The target is a TrmB N-terminal domain-containing transcription regulator from unclassified Candidatus Bathyarchaeota.

Target sequence: MLYVKRGSGFCMPLSKFEALVLMALAREGPLTITGIRRHTGISPSAVYTAVRGLRVKGLVVEEQEKEFPFRRFITATEKGLKVAGLLRDVEKLLQGG

Starting antibody Fv, numbered sequentially along each chain: VH: EVQLVQSGPELKKPGASVKVSCKASGYTFTSNRINWVRQAPGQGLEWMGWINTDTGKPTYADDFKGRFVFSLDTSVSTAYLQISSLKAEDTAVYYCERTNLGSNWGQGTLVTVSS VL: DIQVTQSPSSLSASVGDRVTITCITSTDTRGVRNWYQQKPGKVPKLLISGGTTLQPGVPSRFSGSGSGTDFTLTISSLQPEDVATYYCLQSRPLGSTFGQGTKVEIK

This is the structural model for those sequences.
Amino acid sequence: MLYVKRGSGFCMPLSKFEALVLMALAREGPLTITGIRRHTGISPSAVYTAVRGLRVKGLVVEEQEKEFPFRRFITATEKGLKVAGLLRDVEKLLQGG
Amino acid sequence: EVQLVQSGPELKKPGASVKVSCKASGYTFTSNRINWVRQAPGQGLEWMGWINTDTGKPTYADDFKGRFVFSLDTSVSTAYLQISSLKAEDTAVYYCERTNLGSNWGQGTLVTVSS
Amino acid sequence: DIQVTQSPSSLSASVGDRVTITCITSTDTRGVRNWYQQKPGKVPKLLISGGTTLQPGVPSRFSGSGSGTDFTLTISSLQPEDVATYYCLQSRPLGSTFGQGTKVEIK
């Protein structure tokens, strides 16, 4: 588990899988768990764990359809989109841009 | 560099059908959903729904369930809006819009329905 | 489901005035709140995404704020080129809703 505390030593703010999932949601908008697996290529258990971690951090929200097939869609929050933007900027810098 | 180019204006009679195209360029088409937005003359913007460009599955706002169909042809990076059984009240500009960390809009397609 | 009430429906102000436009949603979906500008005869243009993020090329006199169900667009010093209709958008996982729009004019 990764988290950041004020006044403590440095900790990684997101796991690798949380970052991958958040970036997929920022690009694609709302996705189901199956959609997230498809876009990220990570295991089902890693997706479930990453989505839970992102939800606890306030970076994603979920909503279930009211009619069959009752699909559950996940999307980034405003905070999630800001974090995704910063991650994109970090990625660009690391790739030598 | 991202562009959404829509098909030209349409003049139709009530009861006909129309198919509006929205061709995307400058990005990976399947990486972003496409929204459809309606604006009747002198009126505000109405969100009609979106289509997942990876799966092809649409989601429609309540007022647009029925005669409105979103579809894709990913081989030509194009989204489509088809409206069947046209009514005079369908007269509007129809926009496609790509949602990402920013926003890109098509130029709009005027559909006019008159007898 | 989610209602978005935008106010005022229109306003008239002088160049240099501070202008505030407000949207209130029926519930806090914690979704995305955007602001769009549409000048007469033009396509809508995203000004602010995610409640507060100013889009490239948008003048710094535009700002967004708010939390929960209540969010605002502020123009700190109205300019003649800001004559337009402004729309908020509340997005959630299953859909989006535009506010009714606010027409801004110069006195």

Every structure and outcome here comes from computation, with nothing measured in the lab.

## Mutant 1: heavy T30I

Does heavy T30I strengthen, weaken or preserve binding?

Prediction: Preserves it, by this estimate.

In CDR-H1, T30 only grazes target E28 and H39, and isoleucine finds no lasting partner. Heavy L101 picks up target A26, to no clear benefit. The starting design remains the incumbent.

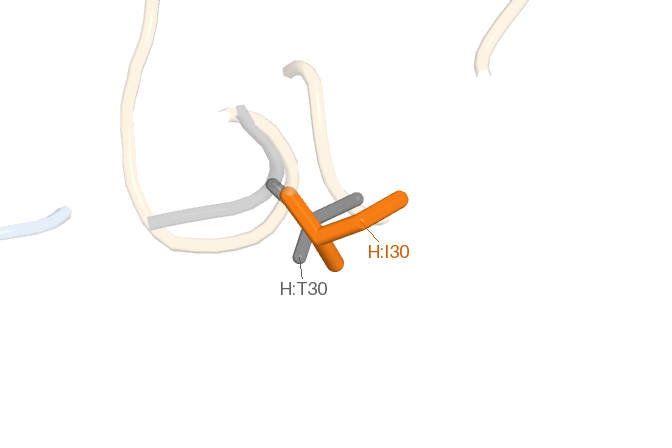
Heavy T30I, with the old side chain gray and the new one orange; target residues, blue in these close-ups, are too distant to be drawn here. In every panel, a dashed line is a polar contact in that particular model; the text follows the consensus of the predictions, so the two can differ.

## Mutant 2: heavy S31F, light R33V

Is complex formation favoured or disfavoured by heavy S31F with light R33V?

Prediction: Strongly disfavoured.

Heavy S31 brushes target R27 and E28. Light R33, in CDR-L1, grips the target's helical E78 through a salt bridge, packing and a backbone hydrogen bond. The mutant cannot be placed reliably. Valine cannot make that salt bridge and phenylalanine may crowd the edge, but their effects are inseparable here.

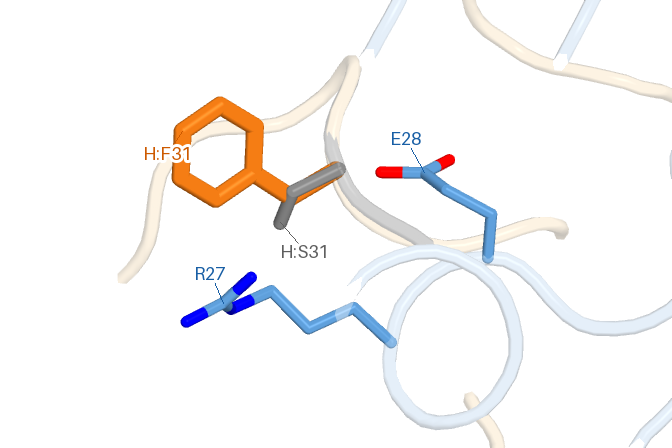
Heavy S31F laid onto the earlier design's pose, beside target R27 and E28.

## Mutant 3: light P93I, light L94F

After light P93I and L94F, does the antibody bind more or less avidly?

Prediction: Less avidly, it seems.

These CDR-L3 residues cover the target's strands: P93 lies against V61, E62, E63, F73 and T75, and L94 against E63, E65 and F73. Both replacements are hydrophobic, yet the mutant's pose is uncertain. Shape may matter as much as greasiness, though neither substitution can be singled out.

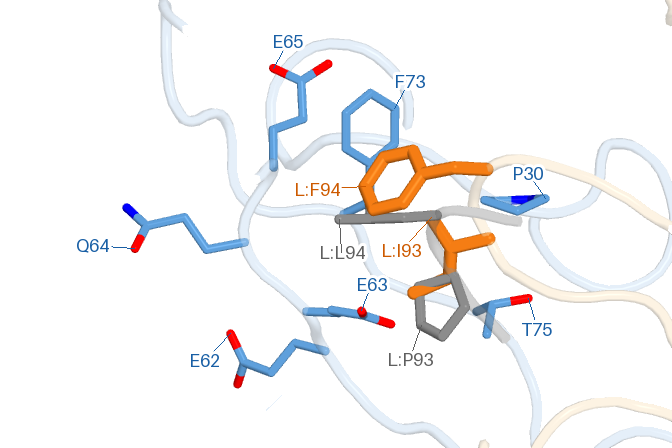
Light P93I and L94F with target P30, E62, E63, Q64, E65, F73 and T75.

## Mutant 4: light G31P

What is the expected binding outcome of light G31P?

Prediction: Probably much diminished binding.

G31 makes only glancing contact with target E78, so lost contacts hardly explain why the mutant has no dependable pose. Proline restricts the backbone far more than glycine and may distort CDR-L1 just before light R33.

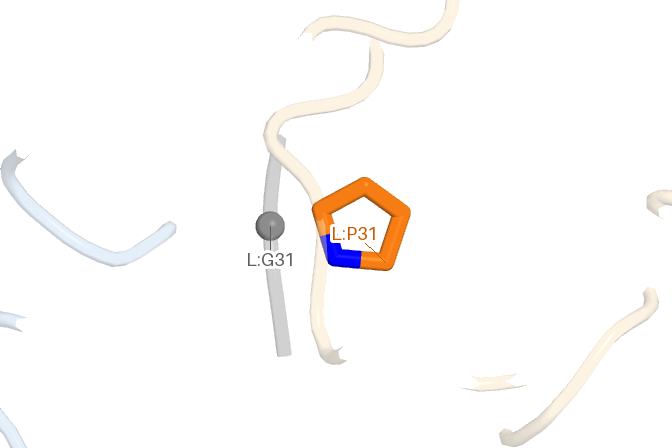
Light G31P, with no target residue near enough to draw.

## Mutant 5: heavy N32D

Does heavy N32D make this a better or a worse binder?

Prediction: A worse binder.

N32, in CDR-H1, hydrogen-bonds to the backbone of target R27. Aspartate has nearly the same shape but lacks the amide's hydrogen-bond donor, and brings negative charge near target E28. Either could explain why the mutant settles into no clear pose.

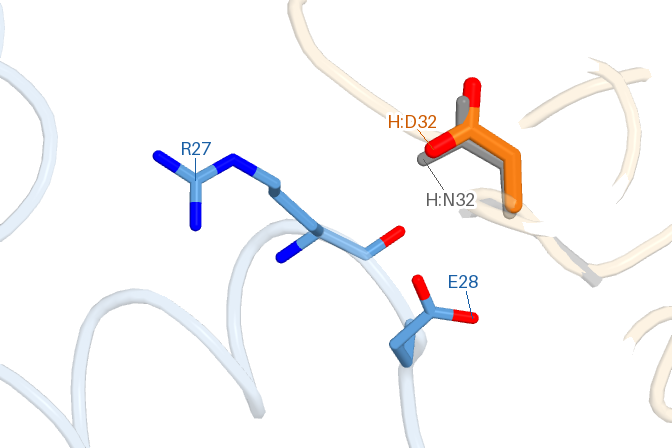
Heavy N32D laid onto the earlier design's pose, beside target R27 and E28.

## Mutant 6: light L94H

Does light L94H undermine what the incumbent does well?

Prediction: Yes, severely.

Leucine nestles against target E63, E65 and F73, whereas histidine leaves the complex without a trustworthy model. A flat, polar ring is probably a poor stand-in for a branched hydrocarbon next to F73.

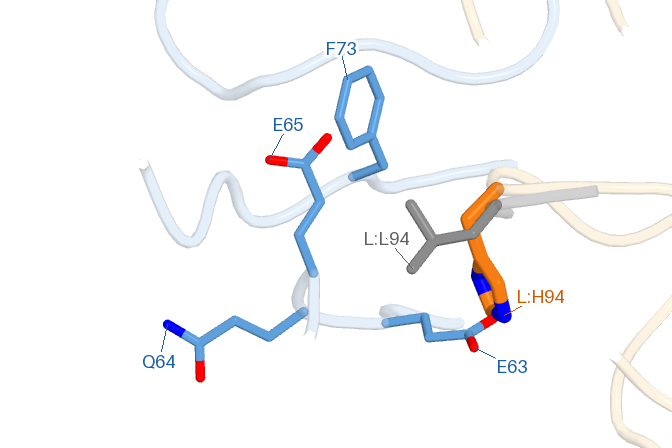
Light L94H laid onto the earlier design's pose, with target E63, Q64, E65 and F73.

## Mutant 7: heavy T55E

Is heavy T55E likely to strengthen, weaken or preserve binding?

Prediction: Strengthens, by this estimate.

T55, in CDR-H2, scarcely reaches target R38. The longer, negatively charged glutamate forms a salt bridge with R71 on a target loop, a plausible source of the gain. Heavy L101 also meets target A26. This mutant becomes the incumbent.

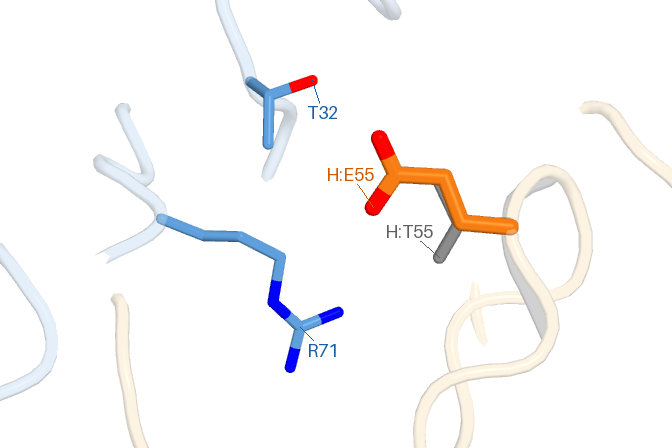
Heavy T55E with target T32 and R71, the old binder laid onto the new pose.

## Mutant 8: light P93E

Does light P93E favour or disfavour complex formation?

Prediction: Strongly disfavours it.

Proline's compact ring sits on the target's strand patch from V61 to E63, F73 and T75. With glutamate, no reliable pose emerges. The substitution likely loosens CDR-L3 while pushing negative charge toward target E62 and E63.

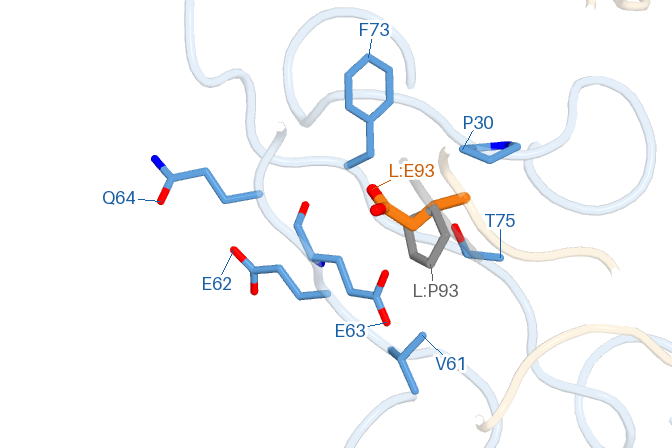
Light P93E with target P30, V61, E62, E63, Q64, F73 and T75.

## Mutant 9: light R33D

With light R33D, is the target bound more or less avidly?

Prediction: Far less avidly, it seems.

Arginine both packs against target E78 and pairs with its charge. Aspartate is shorter and shares E78's charge, and the mutant cannot be positioned with confidence. Together with mutant 2, this suggests the position needs a long, positive side chain.

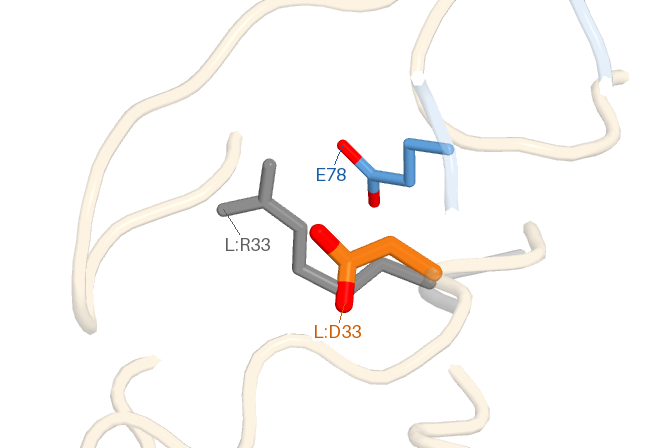
Light R33D beside target E78.

## Mutant 10: light R92K

What should we expect from light R92K?

Prediction: Probably unchanged binding.

Lysine keeps the salt bridge that this CDR-L3 arginine makes with target E63, so either positive side chain appears to serve. Elsewhere, heavy W50 gains packing on target P30 and heavy L101 leaves target A26. The incumbent keeps R92.

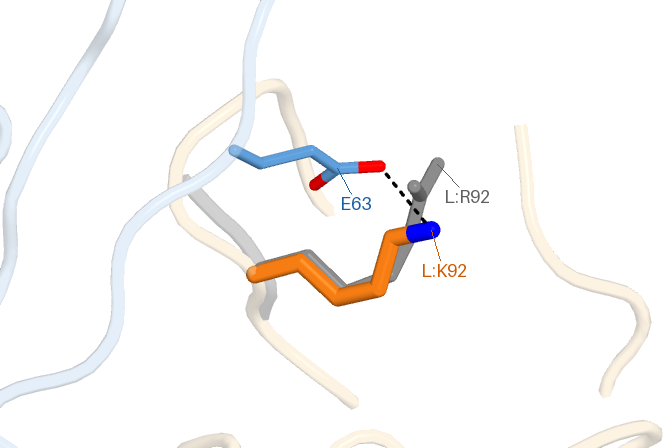
Light R92K beside target E63.

## Mutant 11: heavy P58R

Is the antibody a better or a worse binder with heavy P58R?

Prediction: A worse binder.

P58, in CDR-H2, only skims target R71, and arginine makes no persistent contact. The contacts leave the decline unexplained, though losing proline's rigidity or adding positive charge near R71 could contribute.

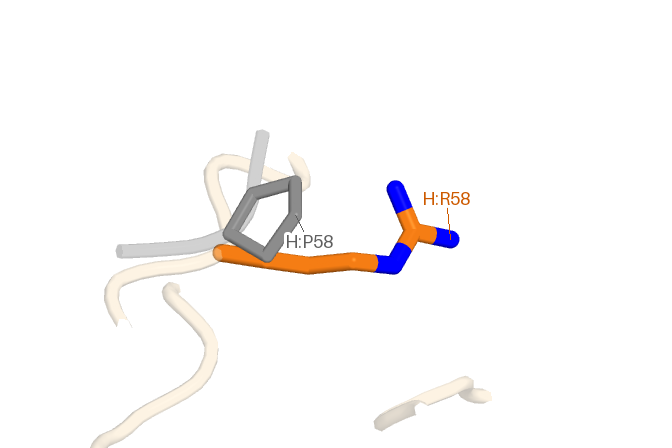
Heavy P58R, with no target residue within drawing range.

## Mutant 12: light L94K

Does light L94K undercut the incumbent's hold on the target?

Prediction: Yes, badly.

Target E63 and E65 might seem to invite a lysine, but leucine's packing on them and on F73 gives way to an uncertain pose. As with histidine, the likely lesson is that this spot needs leucine's nonpolar shape, even between acidic neighbours.

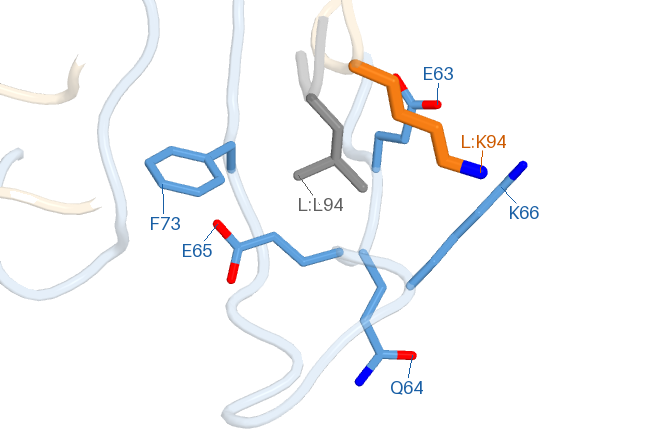
Light L94K with target E63, Q64, E65, K66 and F73.

## Mutant 13: heavy K57P

Will heavy K57P strengthen, weaken or preserve binding?

Prediction: Strengthens it greatly, by this estimate.

K57, in CDR-H2, rests against target R71, placing like charges together. Proline packs on both P69 and R71 of that target loop, and its backbone hydrogen-bonds to R71. Nearby, heavy E55 gains packing on target L31 and a hydrogen bond to the target T32 backbone. Heavy D54 hydrogen-bonds to target H39, while heavy S31 loses its backbone bond to that residue.

Removing the charge and stiffening the loop probably help CDR-H2 seat more closely. This is the new incumbent, carrying heavy T55E and K57P.

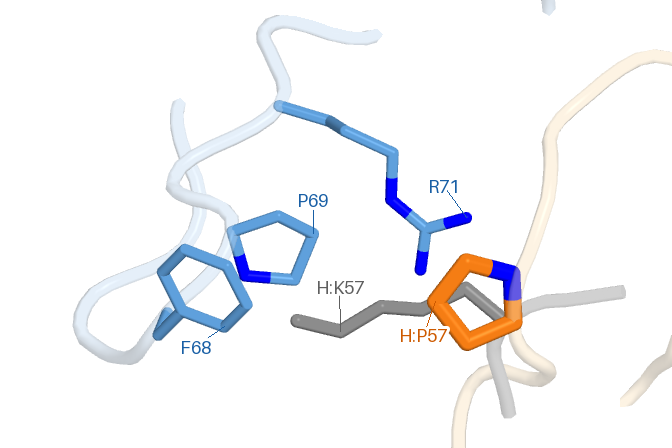
Heavy K57P with target F68, P69 and R71.

## Mutant 14: heavy E55R, heavy N100T

Is the complex favoured or disfavoured by heavy E55R with heavy N100T?

Prediction: Strongly disfavoured.

E55 now packs on target L31, T32 and F73, hydrogen-bonds to T32's side chain and backbone, and uses its own backbone to bond with target R71. Arginine holds none of these steadily. In CDR-H3, N100 grazes target R27, and threonine grazes A26 and R27. Hydrogen bonds from heavy R33 to the target G29 backbone and from heavy D54 to target H39 also vanish.

The charge reversal is the likelier culprit, given mutant 7, although N100T is not tested alone.

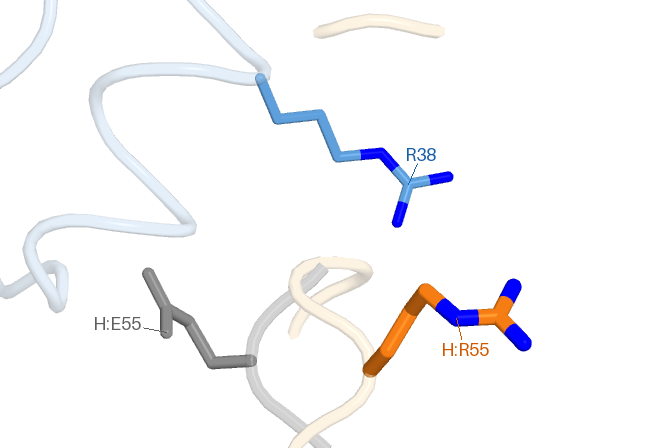
Heavy E55R with target R38, the old binder laid onto the new pose.

## Mutant 15: heavy N52L, light S96Y

After heavy N52L and light S96Y, is binding more or less avid?

Prediction: More avid, it seems.

Heavy N52, in CDR-H2, brushes target E28 and L31, and leucine brushes only L31. Light S96, in CDR-L3, has no regular partner, while tyrosine just reaches target P30. Elsewhere, heavy E55 gains a hydrogen bond to the target G35 backbone, heavy T99 packs on target E28, and light R30 on target T77. E55 gives up packing on target L31 and F73, and heavy D54 loses its bond to target H39.

Such faint direct contacts suggest an indirect benefit, and neither substitution can take the credit alone. Both join the incumbent.

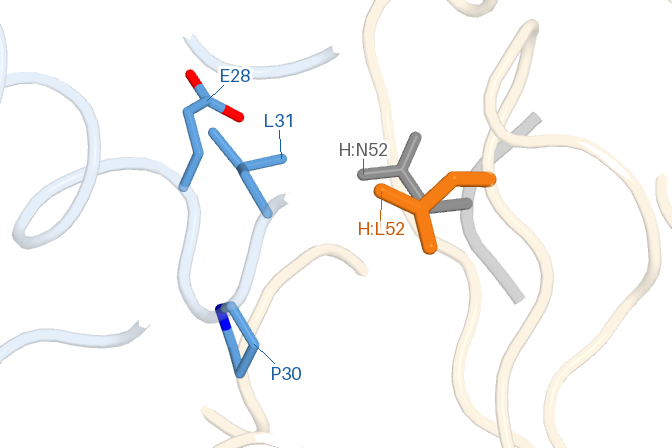
Heavy N52L with target E28, P30 and L31.

## Mutant 16: heavy P57K, light G50S

What outcome is expected from heavy P57K with light G50S?

Prediction: Probably much diminished binding.

Restoring lysine trades proline's packing on target P69 and R71, and its backbone bond to R71, for a fleeting touch on R71. Heavy E55 also loses packing and a hydrogen bond on target T32, and its bond to target G35. In CDR-L2, G50 skims target E78, L81 and K82, while serine packs on E78.

This mirrors mutant 13 and points toward the lost proline, leaving serine's own effect unknown.

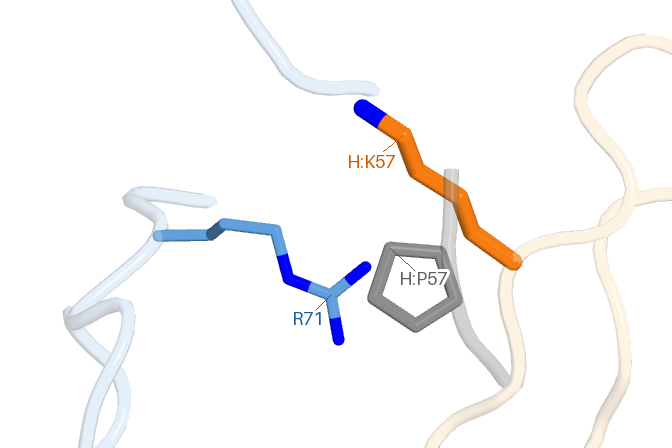
Heavy P57K with target R71, the old binder laid onto the new pose.

## Mutant 17: heavy S31T, heavy W50T

Do heavy S31T and W50T yield a better or a worse binder?

Prediction: A worse binder.

Position 31 stays marginal, with serine grazing target E28 and H39 and threonine only E28. W50, in CDR-H2, lays its broad ring on target P30 and F73, which the small threonine fails to engage. Heavy D54 and E55 gain packing on target R38 and F73 respectively, but the E55 bond to target G35 and heavy T99's packing on target E28 disappear. Losing tryptophan is the more plausible cause, though the pair is not separated.

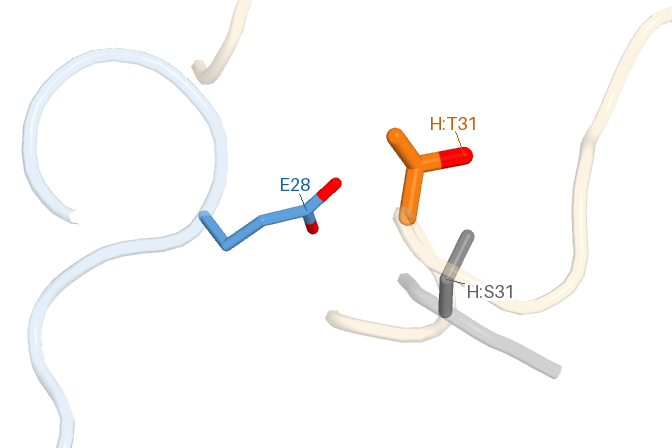
Heavy S31T with target E28, the old binder laid onto the new pose.

## Mutant 18: light L94Y, light Y96M

Do light L94Y and Y96M undermine the incumbent's strengths?

Prediction: Yes, severely.

Tyrosine at 94 keeps leucine's packing on target E63 and E65 but misses F73. Methionine at 96 loses the slight touch on target P30. Light R30 also lets go of target T77 and the E78 backbone, and heavy E55 of target G35. Either substitution could contribute, but the result fits the other replacements of L94.

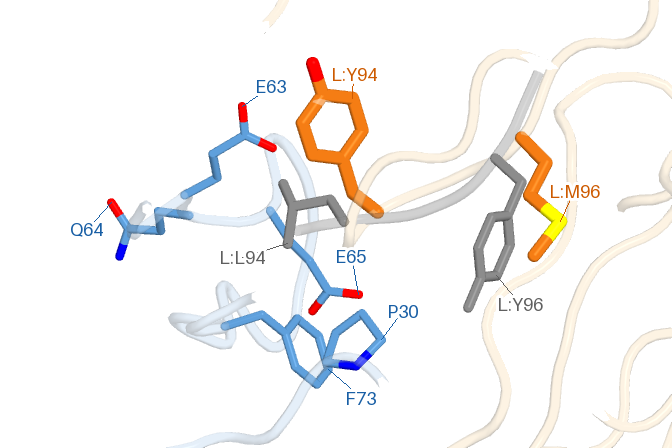
Light L94Y and Y96M with target P30, E63, Q64, E65 and F73.

## What this target wants

The best design is mutant 15, carrying heavy N52L, T55E and K57P and light S96Y. It is predicted to bind far better than the start, with a confidently modelled interface.

Final sequence: VH: EVQLVQSGPELKKPGASVKVSCKASGYTFTSNRINWVRQAPGQGLEWMGWILTDEGPPTYADDFKGRFVFSLDTSVSTAYLQISSLKAEDTAVYYCERTNLGSNWGQGTLVTVSS VL: DIQVTQSPSSLSASVGDRVTITCITSTDTRGVRNWYQQKPGKVPKLLISGGTTLQPGVPSRFSGSGSGTDFTLTISSLQPEDVATYYCLQSRPLGYTFGQGTKVEIK

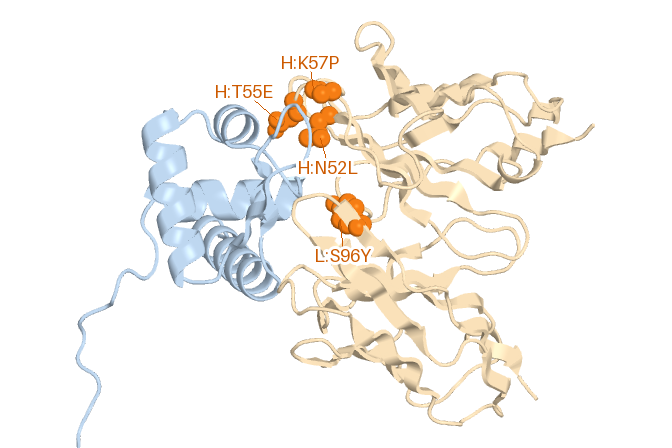
The final complex, with the target pale blue, the binder pale orange and side chains that differ from the start as orange spheres.

On the heavy chain, the predictions favour glutamate at 55, which ends up hydrogen-bonding to target T32 and the G35 backbone, and proline at 57 against target P69 and R71. They also support keeping a large aromatic at 50 over target P30 and F73, and a neutral amide at 32. Heavy L52 and light Y96 are supported only as a pair.

On the light chain, they favour positive side chains facing the target's glutamates: arginine at 33 for E78, and arginine or lysine at 92 for E63. The strand patch around target F73 appears to want the close nonpolar fit of P93 and L94.

The predictions argue against positive residues at heavy 55, 57 and 58 near target R71, acids at light 33, light 93 and heavy 32, rings or lysine at light 94, and proline in place of light G31.